# Fitting a helical minibinder to the LexA repressor

How can a small helical protein grip a surface made largely of strands and proline-rich loops? This site on LexA, the repressor of the bacterial SOS response, mixes nonpolar side chains with charged groups and backbone atoms that give up water when covered. A binder must match both kinds of chemistry.

Target sequence: MGRTPAGQTRKRIYEFVRRRLLEGTPPTVREVQQAFGFRAVQTAREHLEALVREGLLAKAPGRARGYYLPPAATPVPTRLVPLVGRVQAGQLTAAIESPEGYLALRSRRPERELFALRVRGDSMSGAGILDGDIVVVRRQRTAEDGEIVVALVGDEATVKRLRRRGRRVELRPENPAFDTIVVAAEEVTILGKVIEVHRYLEHLPLIPAP

Starting binder, 73 residues: NEEEKDYSDEEIRGIFRFFREQLEDLKRQVIEAIQSGAATPEYMKDQREFLRKLLKFSGAMLPKLGRQFLRNQ

Computed backbone of the complex, before any changes:
């Protein structure tokens, strides 16, 4: 322990802390001191604070068991995201409850916030969204200018870039062969924001709905 | 009078491929998380919920495949 360079010791402390966090028993500074045989508790504290400065750990102030993994250091879970077919008459909830199937996708977002659509046509090709792509959509009723959204106009859902112009909304394609759709704000329903595009060269990770 | 639609051969292959691939991926992810110390209680809860959903789908699909086999004898 005392003959190991500080960088190697700090890596071992990180692995110990990470293992204890896995077990649901976050260590105290004293427990780190004892595990590594440091004469002074301050030696263990200095290593832990260095790990916090490096972004490998985070600390809840004022807590003896306050070290934890920052969210970016945890693995991304797999979600079963509904692949939604035609969305009609403002019935997004019904389309999600009776999807074409489910895609296995990695995301930190709660599963209930997500749905997916298969892109049809080329209106967004200038943004790199091609016919046959899968878009992942975060369910939300509003979006900011410049965001790519799924919007319902009449009976049809469409993927477009959003621009607000006072009481009118522009749904802009990313392809000069297609015209911008201009509608009153009351005539459009935002179904969500497109947050990911997936293109599968092999089979989709899709299971049909039962 | 109720009619249950048979799975095509391609759908059957796709169903088994999906389960095989997702179970293998789940195993790999969990092993990697344990080895790196990243398998927090929250992570393990998410993985258990994902597995529970896979089991729910298999519980719906396997009896349907069995009924299809028996009808087609």
């Amino acid at each position: 322990m005392g003959r190991t360079p500080a960088g190697q010791t700090r890596k071992r402390i990180y692995e110990f802390v990470r293992r204890r966090l896995l077990e649901g028993t976050p260590p105290t500074v004293r427990e780190v001191q004892q595990a590594f045989g440091f004469r002074a508790v301050q030696t263990a504290r200095e290593h832990l604070e260095a790990l916090v400065r490096e972004g490998l750990l985070a600390k809840a102030p004022g807590r003896a068991r306050g070290y934890y993994l920052p969210p970016a250091a945890t693995p991304v879970p797999t979600r079963l995201v509904p692949l939604v077919g035609r969305v009609q008459a403002g019935q997004l909830t019904a389309a999600i409850e009776s999807p074409e199937g489910y895609l296995a996708l990695r995301s930190r977002r709660p599963e209930r916030e997500l749905f997916a659509l298969r892109v049809r046509g080329d209106s967004m090709s200038g943004a790199g969204i091609l016919d046959g792509d899968i878009v992942v959509v975060r369910r939300q009723r509003t979006a900011e200018d410049g965001e790519i959204v799924v919007a319902l106009v009449g009976d049809e859902a469409t993927v477009k870039r959003l621009r607000r112009r006072g009481r009118r909304v522009e749904l802009r394609p990313e392809n000069p062969a297609f015209d911008t759709i201009v509608v009153a704000a009351e005539e459009v329903t935002i179904l969500g924001k497109v947050i990911e595009v997936h293109r599968y060269l092999e089979h989709l990770p899709l299971i049909p709905a039962p | 009078n109720e009619e249950e639609k048979d799975y095509s051969d391609e759908e059957i292959r796709g169903i088994f491929r999906f389960f095989r691939e997702q179970l293998e991926d789940l195993k790999r992810q969990v092993i990697e998380a344990i080895q790196s110390g990243a398998a927090t209680p929250e992570y393990m809860k998410d993985q258990r919920e994902f597995l529970r959903k896979l089991l729910k789908f298999s519980g719906a699909m396997l009896p349907k495949l069995g009924r299809q086999f028996l009808r087609n004898q």

Every structure and outcome described here is computed, not measured. Each round makes replacements in the running best, initially the starting binder, and is judged against it.

## Round 1: E21M

E21, in the binder's first helix, hydrogen-bonds to target H203. Replacing it with methionine is predicted to diminish binding sharply, and the running best stands. The variant has no reliable placement on the target. Methionine is a poor hydrogen-bond partner, so the starting design may depend on this polar link.

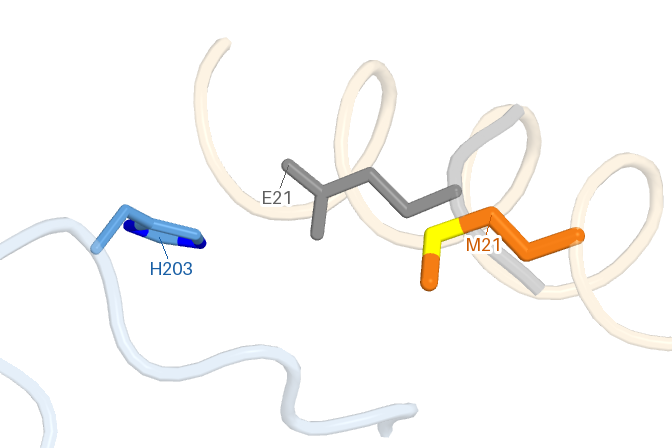
E21M beside target H203, with the old side chain in gray, the new one in orange and target residues in blue. Dashes in these pictures mark polar contacts in a single prediction; only those that persist from model to model count as bonds in the text.

## Round 2: D46N+F57S

In the second helix, D46 rests on target P77 and forms a salt bridge with R79, while F57 lies against target L80, Y102, I207 and P210. The pair is computed to be strongly unfavorable and is dropped. Its position on the target is uncertain. Losing the charge, the large nonpolar ring or both could be responsible.

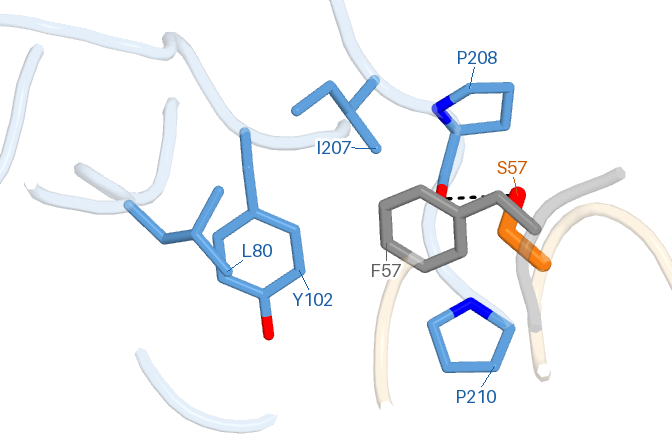
F57S with target L80, Y102, I207, P208 and P210.

## Round 3: F19M+K53Y

F19, in the first helix, touches target I207. K53, in the second, leans on target L80 and pairs with E111. Predicted binding falls steeply, so neither replacement is kept. No trustworthy arrangement of the complex emerges. Tyrosine cannot make the salt bridge and methionine lacks a flat ring, but their effects cannot be separated.

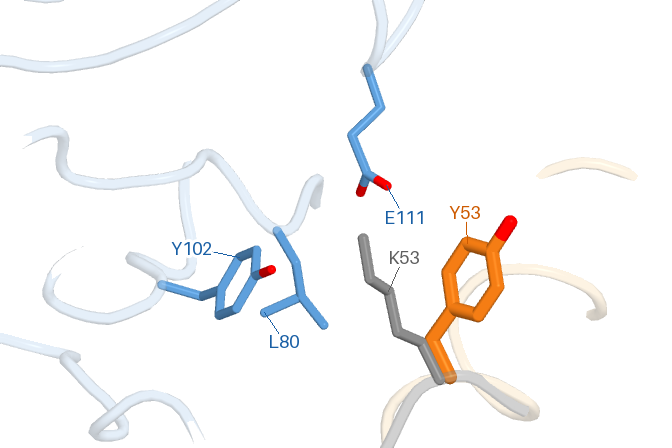
K53Y, laid onto the earlier design's pose, with target L80, Y102 and E111.

## Round 4: Y43L+M61F

Both positions lie in the second helix, with Y43 against target P75 and M61 against target I207 and P210. The result is computed to be highly unfavorable, leaving the starting binder in place. The modelled complex is too doubtful to assign contacts. Aromatic rings often sit well on prolines, so leucine may serve less well at 43, or a rigid phenylalanine may fit poorly at 61.

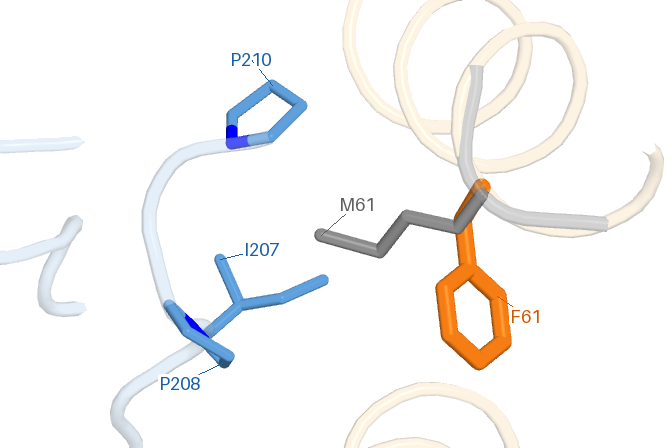
M61F, laid onto the earlier design's pose, with target I207, P208 and P210.

## Round 5: F18T+M61N

F18, in the first helix, spans target A104, P205, L206 and I207, and M61 meets target I207 and P210. Together, the two smaller polar residues are predicted to boost binding greatly, and this variant becomes the running best.

T18 retains only target P205. N61 touches target P208 and hydrogen-bonds to the backbone of P208 and A209. Elsewhere, binder F19 gains target P208, while binder Y43 and Q47 reach target P77. The amide may secure the target's tail, and the smaller threonine may let the helices settle, though neither can be credited alone.

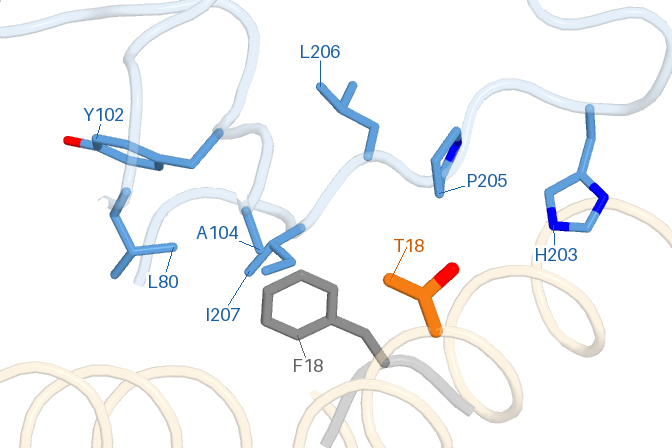
F18T with target L80, Y102, A104, H203, P205, L206 and I207.

## Round 6: L54Y+N61M

L54, in the second helix, only grazes target I207, and N61 bonds to the backbone of target P208 and A209. This combination is computed to be very unfavorable and is discarded.

Y54 now presses against target I207, and M61 touches target P210 without the backbone bonds. Binder D25 gains a salt bridge to target R106, and binder F50 reaches target R79. These additions apparently cannot offset the lost hydrogen bonds, although crowding by tyrosine is also possible.

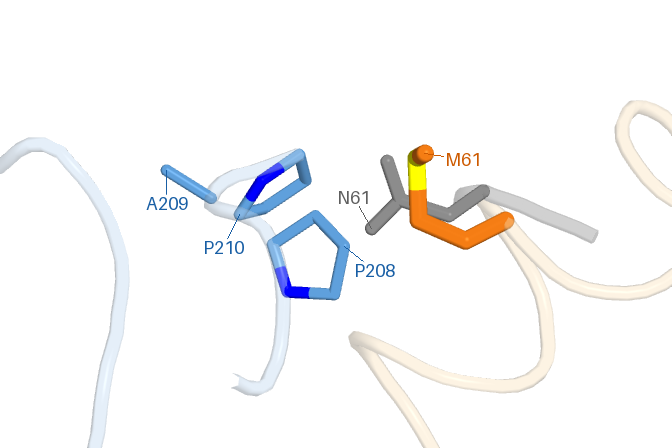
N61M with target P208, A209 and P210.

## Round 7: A38I+K53M

A38, in the loop between the helices, touches target P75, while K53 contacts target L80 and E111. The pair is predicted to diminish binding, so the running best is unchanged.

I38 keeps target P75, and M53 keeps target L80 but loses the salt bridge. Binder G37 gains a backbone hydrogen bond to target R18, and binder P41 meets target L22. The missing charge is a plausible cause, with isoleucine's share unknown.

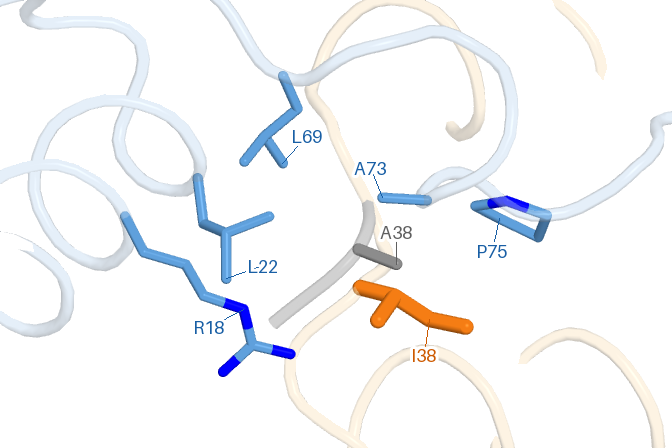
A38I with target R18, L22, L69, A73 and P75.

## Round 8: F57L

F57 sits among target L80, Y102, I207 and P210. With leucine, predicted binding is essentially unchanged, and phenylalanine stays. L57 preserves these contacts except L80, while binder A33 slips off target P75. Nonpolar bulk seems to matter more here than aromatic character, which would also fit the round 2 result with serine.

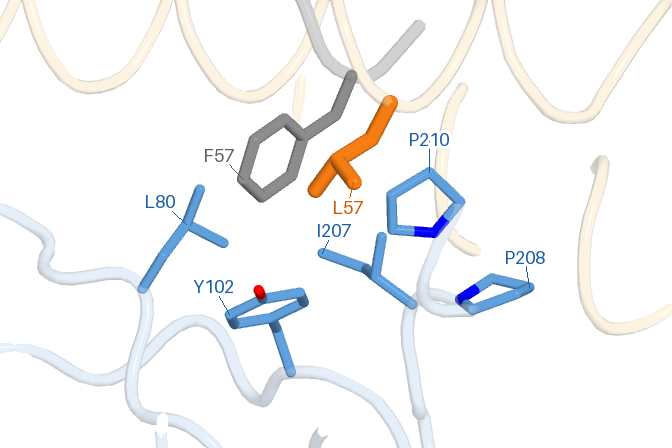
F57L with target L80, Y102, I207, P208 and P210.

## Round 9: K45R

K45, in the second helix, has no persistent partner on the target. The replacement is computed to be neutral and is not adopted. R45 also stays clear of the target, and a distant new hydrogen bond from binder E10 to target H203 brings no evident benefit. Exchanging positive residues away from the interface probably changes little.

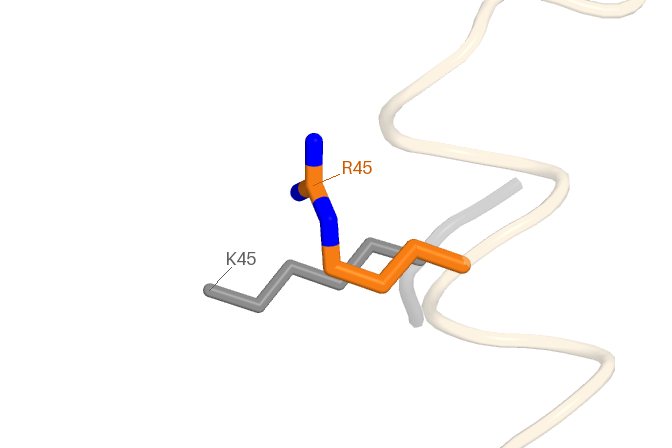
K45R, with no target residue close enough to be drawn.

## Round 10: I15M+A33E

Both sit in the first helix, I15 against target P208 and A33 against target P75. These replacements are predicted to diminish binding substantially and are set aside.

Each new side chain keeps its proline partner, but binder Q29 loses target T78 and R106, and binder A38 loses target P75. Binder T40 and L54 pick up target L22 and I207, respectively. A larger, charged residue at 33 may displace its neighbors, though methionine could contribute.

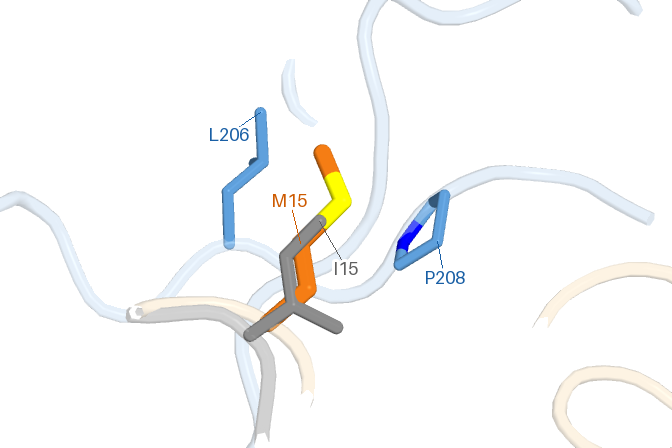
I15M with target L206 and P208.

## Round 11: G37I

The loop residue G37 brushes target R18 and L69. Isoleucine here is computed to be strongly unfavorable, and glycine remains. I37 does make a nonpolar contact with target L69, so the contacts do not explain the loss. Glycine allows backbone angles that a beta-branched residue resists, and the turn may require them.

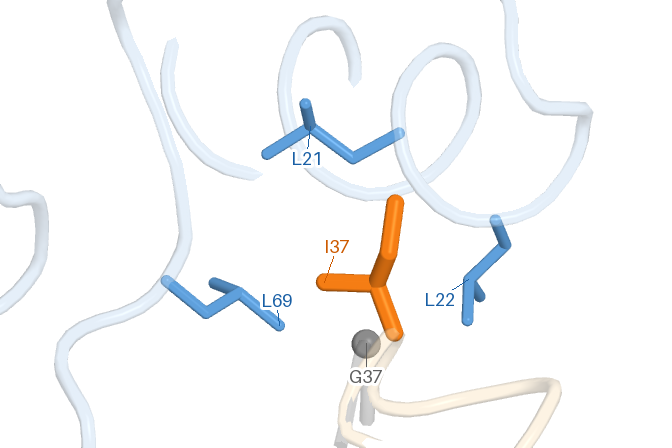
G37I with target L21, L22 and L69, the old binder laid onto the new pose.

## Round 12: K53N

K53 lies along target L80 and ends in a salt bridge to E111. Asparagine is predicted to diminish binding and is not kept. N53 still touches target L80, but the ion pair is gone. Tyrosine, methionine and now asparagine have all accompanied losses, and this single replacement most directly suggests that the long, positive side chain matters.

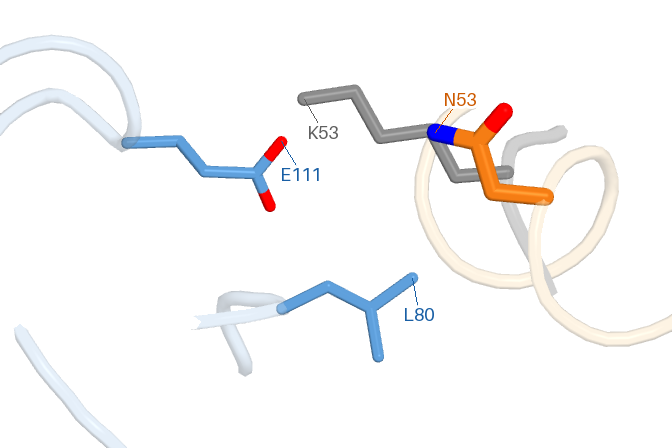
K53N with target L80 and E111.

## Round 13: E2S+G14R

E2, near the binder's N-terminus, has no lasting target contact, and G14, in the first helix, only skims target H203. The pair is predicted to boost binding and becomes the running best.

S2 remains unengaged, whereas R14 lies against target H203. Arginine is the likelier contributor, since it adds contact and generally suits a helix better than glycine, but it is not tested alone.

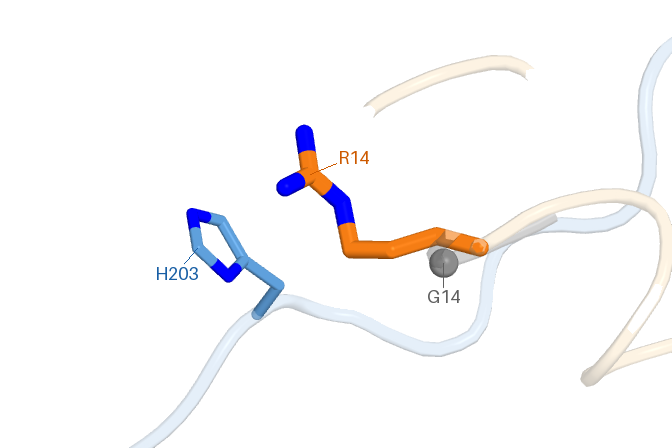
G14R with target H203.

## Round 14: Q47M

Q47, in the second helix, touches target P77 and hydrogen-bonds to the backbone of T78. Methionine makes no appreciable difference to computed binding, so glutamine is retained. M47 rests against target P77 and T78. Its nonpolar contact may roughly compensate for the lost hydrogen bond.

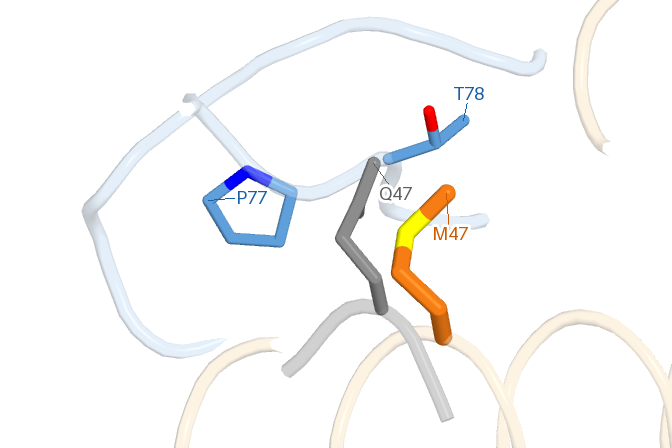
Q47M with target P77 and T78.

## Round 15: Q22K+A60L

Q22, in the first helix, contacts target A104, and A60, in the second, contacts target P210. A large drop in binding is predicted, and both are left as they were. The variant cannot be placed with confidence. Lysine may be unwelcome near a strand carrying target R106, or leucine may be too large beside the proline.

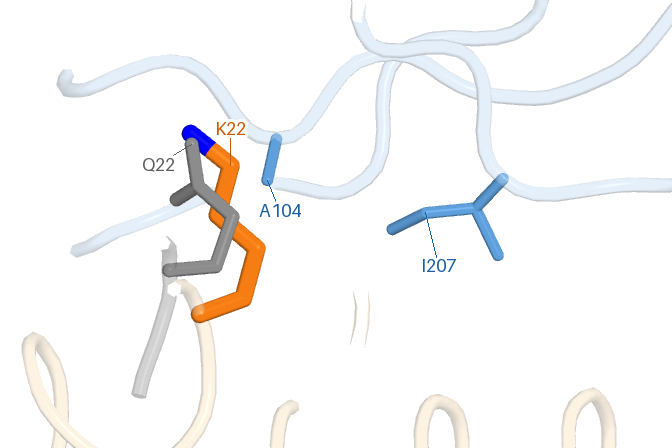
Q22K with target A104 and I207.

## Round 16: A38L

A38 touches target P75 from the connecting loop. Leucine is computed to be favorable, giving a new running best. L38 keeps target P75 and extends to L69, probably covering nonpolar surface beyond alanine's reach. Isoleucine in round 7 gained no such contact, perhaps because it branches closer to the backbone, but K53M obscures that comparison.

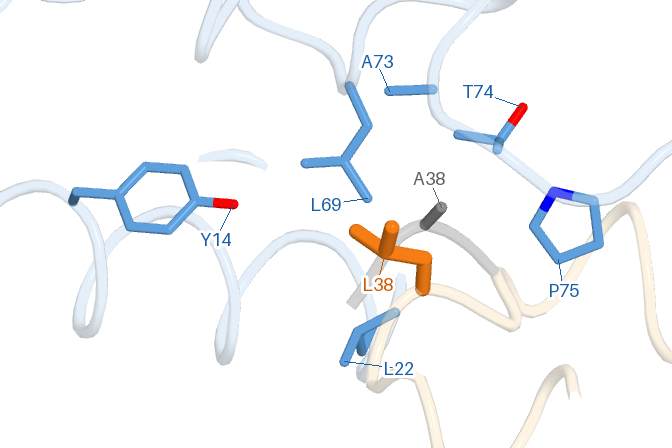
A38L with target Y14, L22, L69, A73, T74 and P75.

## Round 17: Q22E

Q22 rests against target A104. Glutamate leaves predicted binding about level and is not carried forward. E22 holds the same contact, and binder F50 gains target R79. The similar shape probably suffices, and tolerating a negative charge does not establish whether lysine caused the loss in round 15.

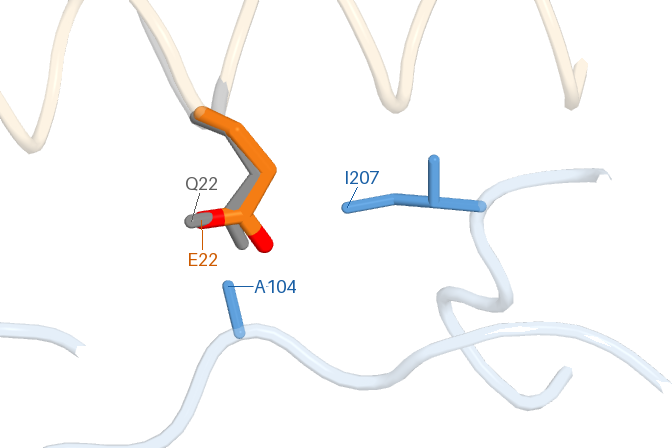
Q22E with target A104 and I207.

## The resulting design

The overall best comes from round 16 and carries E2S+G14R+F18T+A38L+M61N. It is predicted to bind far better than the starting binder, with a confidently modelled interface.

Final sequence: NSEEKDYSDEEIRRIFRTFREQLEDLKRQVIEAIQSGLATPEYMKDQREFLRKLLKFSGANLPKLGRQFLRNQ

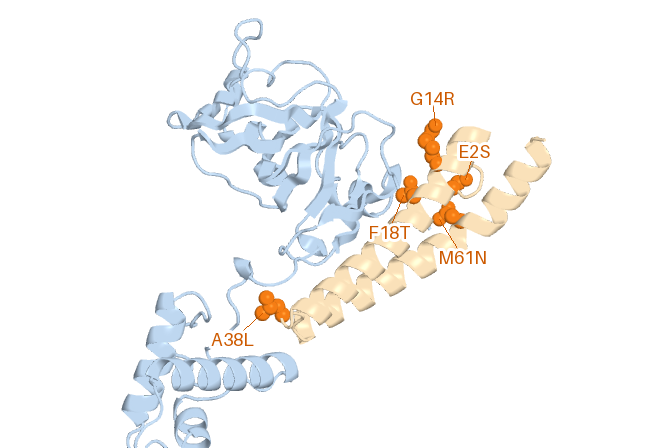
The whole final complex, with the target pale blue, the binder pale orange and side chains that differ from the start as orange spheres.

## What this target wants from a binder

Along the target's C-terminal tail, the predictions favor nonpolar cover combined with polar anchors. Binder I15, F19, F57 and A60 cover target I207, P208 and P210, with leucine also tolerated at 57. Asparagine at 61 bonds to the tail's backbone and is favored together with a small threonine at 18. Binder R14 hydrogen-bonds to target H203 in the final model, where binder E21 no longer shows that contact.

Across the target's strands and adjoining loop, the predictions favor a positive side chain at 53 facing target E111. The final model also keeps binder D46 paired with target R79, Q29 bonded to target T78, and the rings of Y43 and F50 on target P75–P77 and L80, respectively. Position 22 accepts glutamine or glutamate, and 47 accepts glutamine or methionine. In the binder's loop, glycine is preferred at 37 and leucine at 38.

The clearest things to avoid are isoleucine at 37, loss of the charge at 53 and, at least in the starting design, methionine at 21. Larger residues at 33, 54 and 60 are suspect, though each is tested only in a pair. Added contact alone does not ensure better predicted binding, especially when it costs a polar anchor or may strain the loop.